Interviewer: Which two sequences are we starting from?

Designer: The target is the N-terminal domain of a Clostridia ATP synthase F1 delta/epsilon subunit, part of the enzyme's rotating central stalk. The binder is a 93-residue minibinder.

Target sequence: MANMQLTIVTPSGLEYDGEAEFVRVRATTGDVAILPKHIDYAAALGRGRAKIVADGKPREADIDGGMLIVSQDKVEILTSNFLWTE

Starting binder sequence: NKGELEIALIMLELLLILEKYFGKGPAPELVKFMFDLLKKLRKKAKKGVKDFTIKRKVSFKKDKKIKYVVIVTVKRKNGKPKLKVKIKEKKIN

The two are predicted to dock like this:
Amino acid sequence: MANMQLTIVTPSGLEYDGEAEFVRVRATTGDVAILPKHIDYAAALGRGRAKIVADGKPREADIDGGMLIVSQDKVEILTSNFLWTE
Amino acid sequence: NKGELEIALIMLELLLILEKYFGKGPAPELVKFMFDLLKKLRKKAKKGVKDFTIKRKVSFKKDKKIKYVVIVTVKRKNGKPKLKVKIKEKKIN
């Protein structure tokens, strides 16, 4: 099964560092879903709920502001406002 | 990977400086600039370059009346990168 490497970075360090098969975030222009083999992409993040699926298990988080960077099956989320929701 | 985290933290620091100055949601020109900077930093890390200086500049207009110039320097010396950001405004006409 194809996977991406996802890192979520805040000023306190890593909030997530592992594989992911699906990432959805709220860009300033609308929701964006990232799957494996996505083309190079970068976007400013707005306020919204993010969804991350890893090992078949979904997790959600609140993100307010930041940046999404996608390249070569690496997905980076840079944000100062991140909170896992259950 | 320690090198990738180091790069990500530098990029986050840059993002926070830009958001403090310009507000949340950097302009498309800044997003592209940051992406290009990230690629250069990753290239240095992949080649194992220990000490370097990268200085990049982007300019763009906002509201057709103000030109902004953002100058970013990333300098790595003795294994620790440091970020310097300079932002200039110039009124157009």
């Amino acid at each position: 099964m194809a996977n991406m490497q996802l890192t979520i970075v805040t000023p306190s360090g890593l909030e997530y560092d592992g594989e992911a098969e699906f990432v959805r975030v709220r860009a300033t222009t609308g929701d964006v879903a990232i799957l494996p083999k996505h083309i190079d992409y970068a976007a400013a993040l707005g306020r919204g709920r993010a969804k991350i699926v890893a090992d078949g298990k979904p997790r959600e988080a609140d993100i307010d502001g930041g940046m999404l960077i996608v390249s070569q099956d690496k997905v980076e989320i840079l944000t100062s406002n991140f909170l896992w929701t259950e | 990977n320690k090198g990738e985290l180091e790069i990500a933290l530098i990029m986050l620091e840059l993002l926070l400086i830009l958001e403090k100055y310009f507000g949340k949601g950097p302009a498309p020109e800044l997003v592209k600039f940051m992406f290009d900077l990230l690629k250069k930093l990753r290239k240095k890390a992949k080649k194992g370059v220990k000490d370097f200086t990268i200085k990049r500049k982007v300019s763009f207009k906002k509201d057709k009346k103000i030109k902004y110039v953002v100058i970013v320097t990333v300098k790595r010396k003795n294994g620790k990168p440091k970020l310097k950001v300079k932002i200039k405004e110039k009124k157009i006409n």

Every structure and binding effect we discuss is a model's prediction, not an experimental finding.

Interviewer: Where do the two proteins meet in the model?

Designer: Two binder helices and the loop between them cover a largely nonpolar patch of target strands, with charged residues around it. In helix 1, binder Leu12 touches target Val9, Thr10, Pro11, Leu78 and Thr79, and Leu15 meets target Gly66 and Leu78. In helix 2, binder Val31, Met34, Phe35 and Leu38 lie against target residues including Ala42, Met67 and Ile69. Binder Glu4, Lys24, Lys39 and Arg42 form salt bridges with target Lys74, Asp64, Asp40 and Glu76 respectively. This starting design is the first template.

Interviewer: The first candidate has two edits: tryptophan in place of Leu9 in helix 1, and valine in place of Phe35 in helix 2. How does it do?

Designer: It ranks level with the template, which stays as it is. Leu9 sits on target Val9, whereas Trp9 reaches target Pro11 and Gly13. Phe35 covers target Asp40, Ala42, Ile69 and Ser71, while Val35 only grazes Ala42 and Met67. The salt bridge from binder Lys39 to target Asp40 also goes, but binder Glu19 gains a hydrogen bond to the backbone of target Gly66. Gains and losses may roughly cancel.

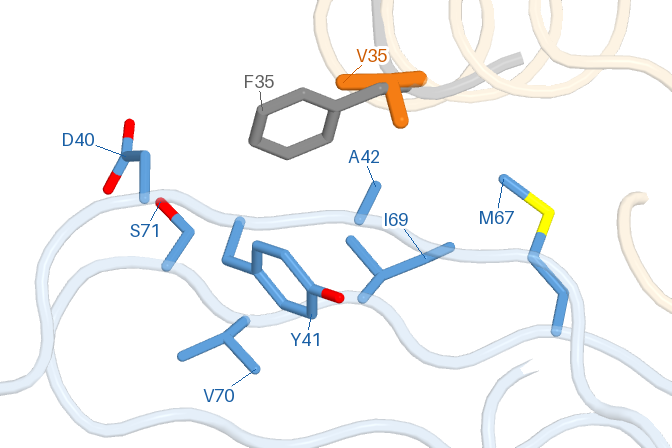
Valine in place of Phe35, near target Asp40, Ala42, Met67 and Ile69, with the old side chain gray, the new one orange and the target blue. Here and below, any dashes link polar atoms that lie close in one sampled model; the text counts only contacts that most of the models share.

Interviewer: Next, leucine replaces both Val31 and Met34 in helix 2. What changes?

Designer: Very little: the predicted ranking is about the same, and neither edit is kept. Leu31 still touches target Ala42, Ala43 and Met67, and Leu34 still rests on Met67. Since all these side chains are nonpolar, the surface probably accepts one for another. Phe35 does lose its contacts with target Asp40 and Ser71.

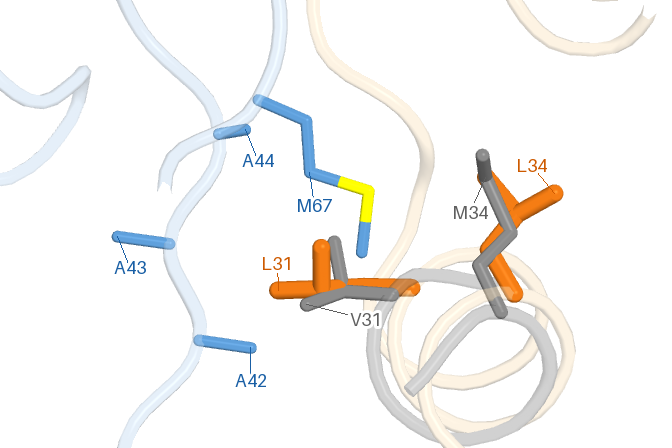
Leucine in place of Val31 and of Met34, beside target Ala42, Ala43, Ala44 and Met67.

Interviewer: A single edit follows: lysine in place of Leu15, the helix 1 residue on target Gly66 and Leu78. What is the effect?

Designer: This edit is predicted to weaken binding severely, so Leu15 remains. The model cannot place Lys15 reliably at the interface, and the nonpolar contacts of Leu15 have no dependable replacement. A likely reason is that a positive charge is poorly suited to a spot where leucine meets leucine.

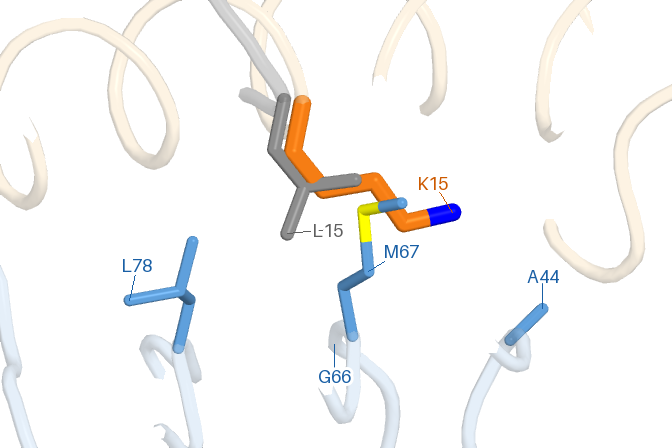
Lysine in place of Leu15, near target Gly66, Met67 and Leu78.

Interviewer: Now methionine replaces Leu9 in helix 1, and aspartate replaces Gly25 in the loop. Where does that land?

Designer: It outperforms the template in silico, and both edits carry forward. Met9 contacts target Pro11 rather than Val9. Gly25 makes only slight contact with target Thr28 and Ala44, whereas Asp25 hydrogen-bonds to Thr28. Binder Glu19 also gains a hydrogen bond to the backbone of target Gly66. The new polar contact with Thr28 may contribute, but the two edits arrive together and cannot be credited separately.

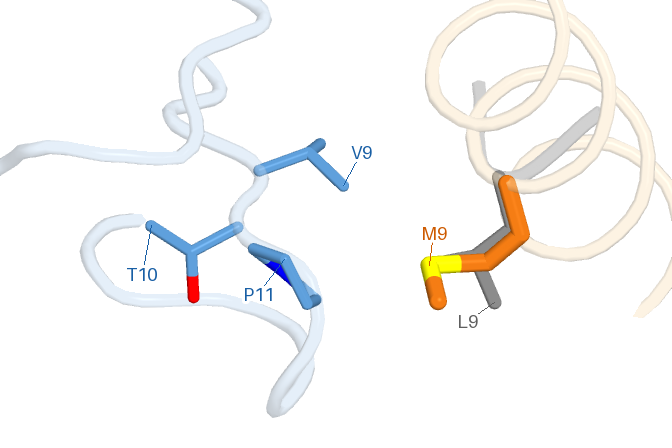
Methionine in place of Leu9, with target Val9, Thr10 and Pro11.

Interviewer: With Met9 and Asp25 in the template, leucine goes in place of Lys24, the loop residue paired with target Asp64. Does the ranking move?

Designer: No, it holds steady, and Lys24 stays. Leu24 gives up the salt bridge to target Asp64 but keeps the contact with Gly65. That suggests the charge pair adds little net benefit in the prediction.

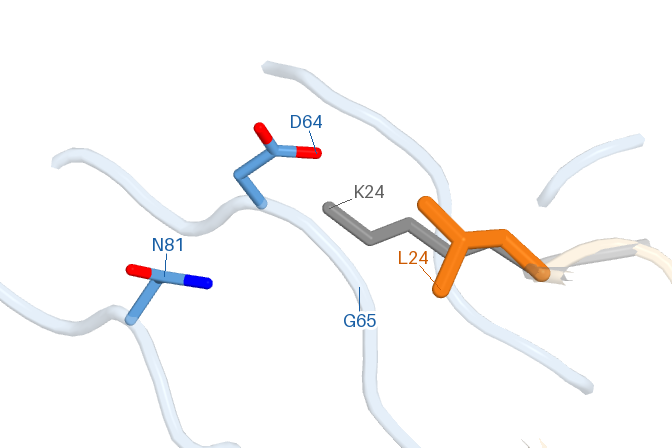
Leucine in place of Lys24, near target Asp64 and Gly65.

Interviewer: Two helix 1 edits come next: leucine in place of Glu4, which pairs with target Lys74, and glutamate in place of Leu12. What is the prediction?

Designer: The pair is expected to hurt badly, and the template is unchanged. Neither new side chain has a trustworthy position in the model. Leu4 cannot form the old salt bridge with Lys74, and Glu12 puts a negative charge where leucine has its broad, mostly nonpolar contacts. That second mismatch is a plausible cause, though this candidate does not isolate it.

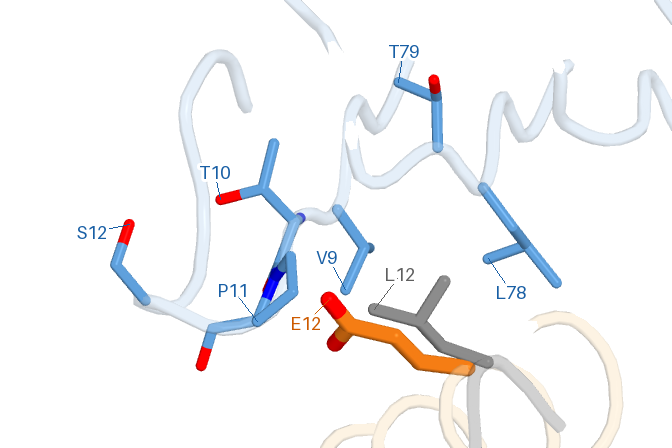
Glutamate in place of Leu12, laid onto the earlier design's pose, with target Val9, Pro11, Leu78 and Thr79.

Interviewer: Tyrosine now replaces Phe35 in helix 2, adding a hydroxyl to the ring. Is there a difference?

Designer: None to speak of in the ranking, so Phe35 stays. Tyr35 gains a hydrogen bond to target Asp40 and still covers Ala42 and Ile69, but it loses Ser71. Keeping an aromatic ring probably preserves most of the contact, with the added polar bond bringing no visible net gain.

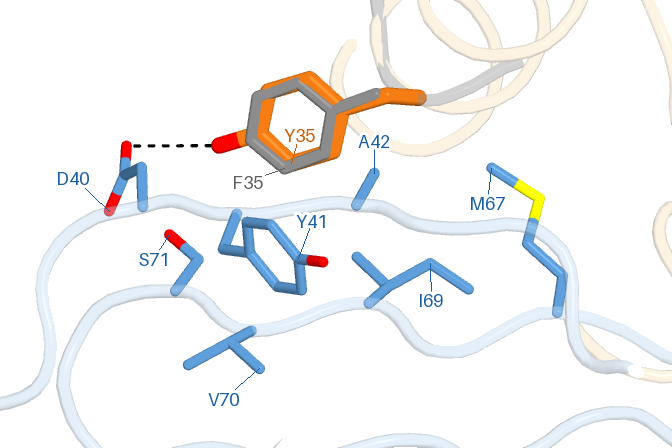
Tyrosine in place of Phe35, near target Asp40, Ala42, Ile69 and Ser71.

Interviewer: What about isoleucine in place of Val31, the helix 2 residue on target Ala42 and Ala43?

Designer: The candidate ties with the template, and valine is retained. Ile31 keeps Ala42 and exchanges Ala43 for target Met67. Both side chains are nonpolar and similar in size, which fits the flat result.

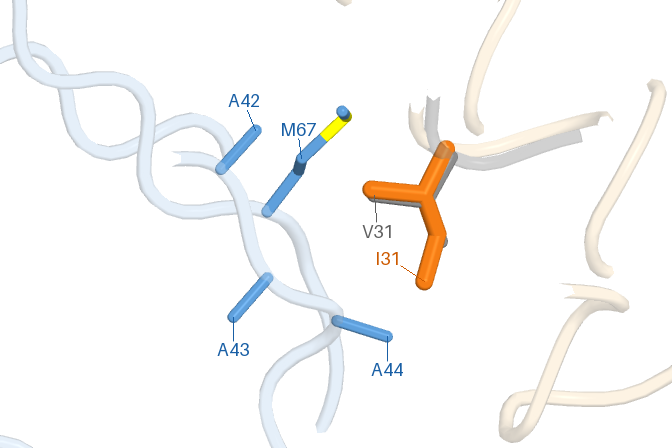
Isoleucine in place of Val31, with target Ala42, Ala43 and Met67.

Interviewer: Helix 2 then takes two edits at once: valine in place of Phe35 and aspartate in place of Leu38, which rests on target Ile69. How does that rank?

Designer: About equal to the template, so neither edit is adopted. Val35 makes only light contact with target Ala42 and Ile69. Asp38 still touches Ile69 but brings a negative charge near target Glu76. Binder Glu4 also loses its salt bridge with Lys74. These contacts alone would suggest a decline, so they don't explain the tie.

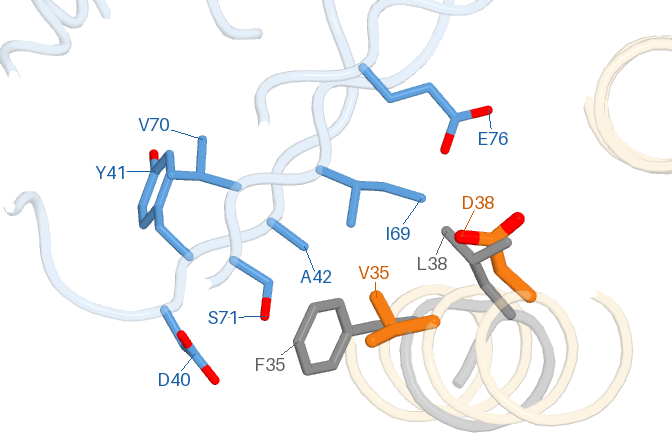
Valine in place of Phe35 and aspartate in place of Leu38, near target Asp40, Ala42, Ile69 and Glu76.

Interviewer: Glutamate in place of Leu12 comes up again, this time with aspartate in place of Ile71, a strand residue with no steady contact to the target. What happens?

Designer: Predicted binding is strongly impaired, and the template stands. The model settles neither Glu12 nor Asp71 into a dependable position. Glu12 again sets a charge against a largely nonpolar area, but Asp71 could also be harmful, perhaps within the binder itself, so the blame cannot be divided.

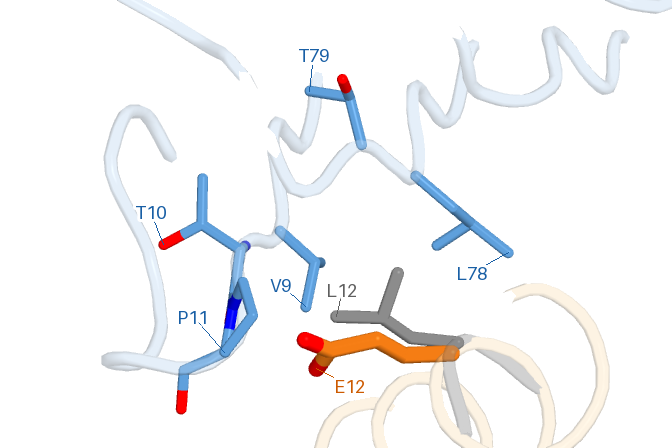
Glutamate in place of Leu12, laid onto the earlier design's pose, with target Val9, Thr10, Pro11 and Leu78.

Interviewer: Phenylalanine in place of Leu12 keeps that position nonpolar. How does this one fare on its own?

Designer: It ranks far lower than the template, and Leu12 is kept. The leucine touches five target residues, from Val9 to Thr79, while Phe12 has no reliable placement among them. Because this is a single edit, the predicted loss belongs to it. The larger ring may simply not fit.

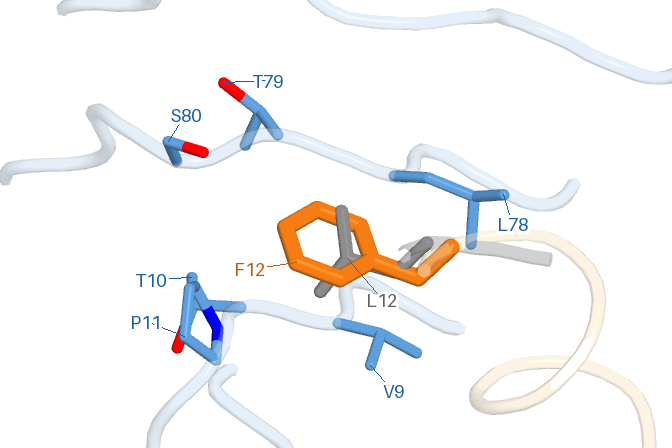
Phenylalanine in place of Leu12, near target Val9, Pro11, Leu78 and Thr79.

Interviewer: Two more helix 1 edits: isoleucine in place of Ala8, which touches target Val9, and tyrosine in place of Glu19, which hydrogen-bonds to the backbone of Gly66. What do they do together?

Designer: Together they are predicted to weaken binding by a large margin, and both are dropped. Ile8 keeps target Val9 and adds Glu76. Tyr19 keeps the bond to Gly66 and adds contact with Gly65. Yet binder Asp25 loses its contacts with target Thr28. Bulkier side chains may disturb the fit, but the contacts don't show which edit matters more.

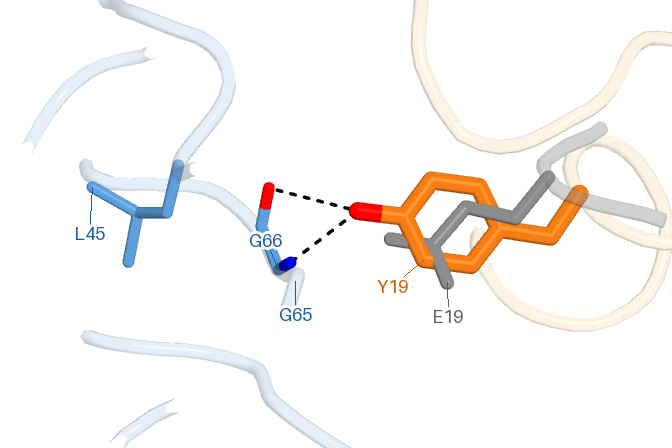
Tyrosine in place of Glu19, near target Leu45, Gly65 and Gly66.

Interviewer: Phenylalanine in place of Leu12 returns, now with aspartate in place of Glu19. Does the combination rank differently?

Designer: It also falls far below the template, which doesn't change. Neither Phe12 nor Asp19 gets a confident position, and the bond from Glu19 to target Gly66 is no longer supported. Phe12 alone already brings a large predicted loss, so the effect of the shorter acidic side chain at position 19 remains unknown.

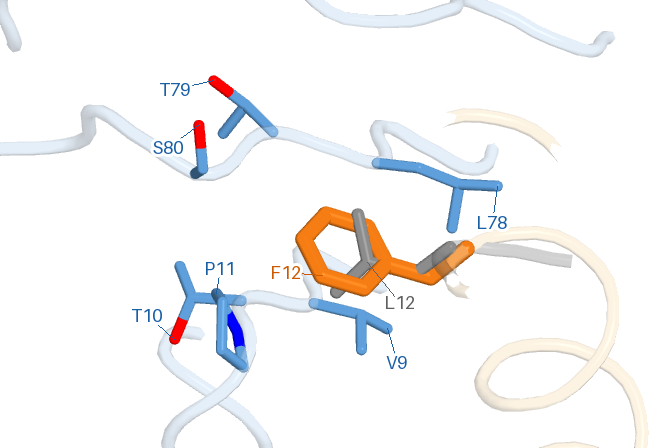
Phenylalanine in place of Leu12, with target Val9, Thr10, Leu78 and Ser80.

Interviewer: In the loop, leucine replaces Pro26, which sits against target Ala44. What is the result?

Designer: This edit is predicted to improve binding, and Leu26 joins Met9 and Asp25 in the template. Oddly, Leu26 has less contact with target Ala44 than proline does, and binder Arg42 now lies near target Lys74, a positive charge beside another. The listed contacts do not account for the gain.

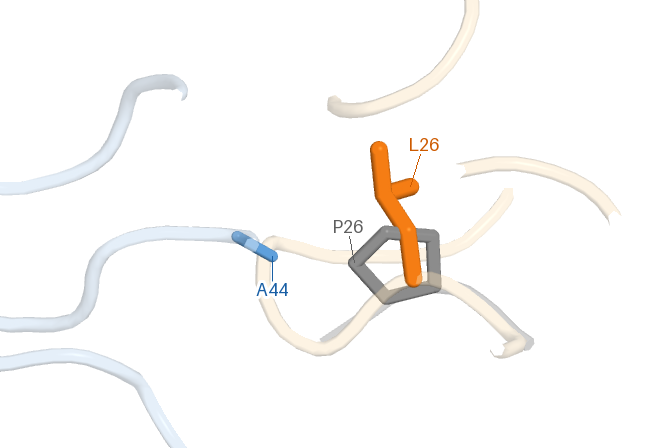
Leucine in place of Pro26, beside target Ala44.

Interviewer: From that template, tyrosine replaces Leu26 and methionine replaces Leu38. What now?

Designer: The candidate underperforms in silico, so both leucines stay. Tyr26 sits on target Ala44 and Met67, and Met38 reaches Glu76 as well as Ile69. Binder Leu16, however, loses its contact with target Ser80. More contact at the edited positions clearly doesn't guarantee a higher rank, and the two edits cannot be separated.

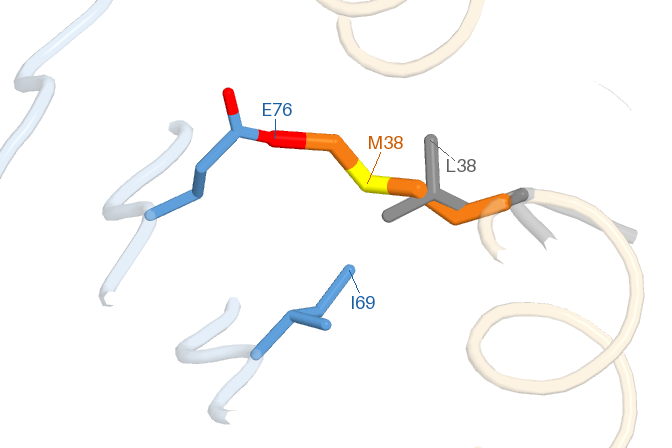
Methionine in place of Leu38, near target Ile69 and Glu76.

Interviewer: The last candidate has alanine in place of Leu38 and glutamine in place of Arg42, both in helix 2. Arg42 pairs with target Glu76 but also lies close to Lys74. Which way does it go?

Designer: It ranks higher than the template, and both edits are adopted. Ala38 has only slight contact with target Ile69, and Gln42 only slight contact with Glu76. The Arg42 salt bridge disappears, as does the one from binder Glu4 to Lys74. Removing a positive charge from near Lys74 may help, but the pair is not separated, and the lost contacts leave much unexplained.

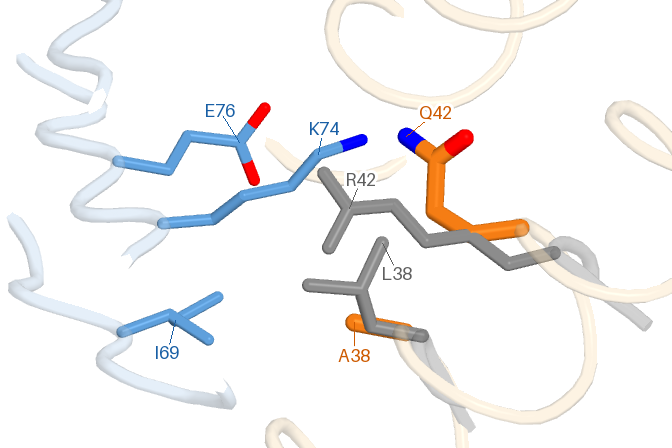
Alanine in place of Leu38 and glutamine in place of Arg42, near target Ile69, Lys74 and Glu76.

Interviewer: So which design ends up on top?

Designer: The last one, carrying Met9, Asp25, Leu26, Ala38 and Gln42. It is predicted to bind far better than the starting design, and its interface is modelled with confidence.

Final binder sequence: NKGELEIAMIMLELLLILEKYFGKDLAPELVKFMFDLAKKLQKKAKKGVKDFTIKRKVSFKKDKKIKYVVIVTVKRKNGKPKLKVKIKEKKIN

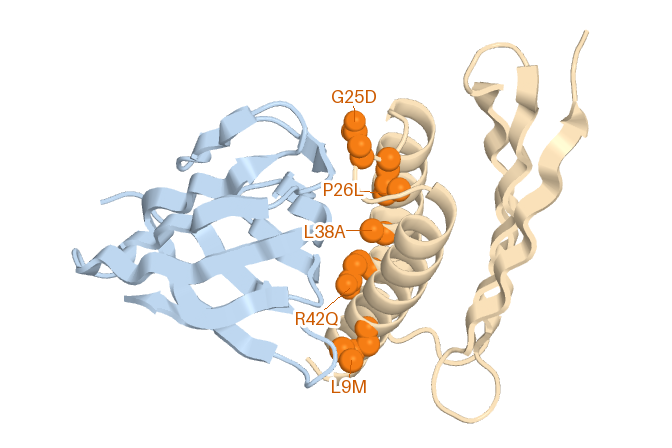
The whole final complex, with the target pale blue, the binder pale orange and the side chains that differ from the start shown as orange spheres.

Interviewer: What does this target want from a binder?

Designer: The predictions favor a nonpolar core on helix 1. Position 12 has the clearest demand: leucine, facing target Val9, Pro11 and Leu78. Phenylalanine alone is predicted to be very damaging there, and glutamate appears only in pairs that rank far lower. Position 15 also favors leucine over lysine.

Helix 2 is more forgiving. Position 31 accepts valine or isoleucine, and leucine at both 31 and 34 changes little. Position 35 takes phenylalanine or tyrosine equally well, and valine appears there in two pairs that hold level.

Around the edge, the predictions favor methionine at 9 with aspartate at 25 near target Thr28, though only as a pair. Leucine at 26 is favored over proline on its own evidence. Lysine at 24 can form a salt bridge with Asp64, but leucine ranks the same. Alanine at 38 with glutamine at 42 does better than leucine with arginine, so extra bulk and charge near Ile69, Lys74 and Glu76 are not needed.

What to avoid is a charge or an oversized ring at the helix 1 core. It also seems prudent to keep Ala8 and Glu19, since changing both together is predicted to be costly, though which one matters is unresolved.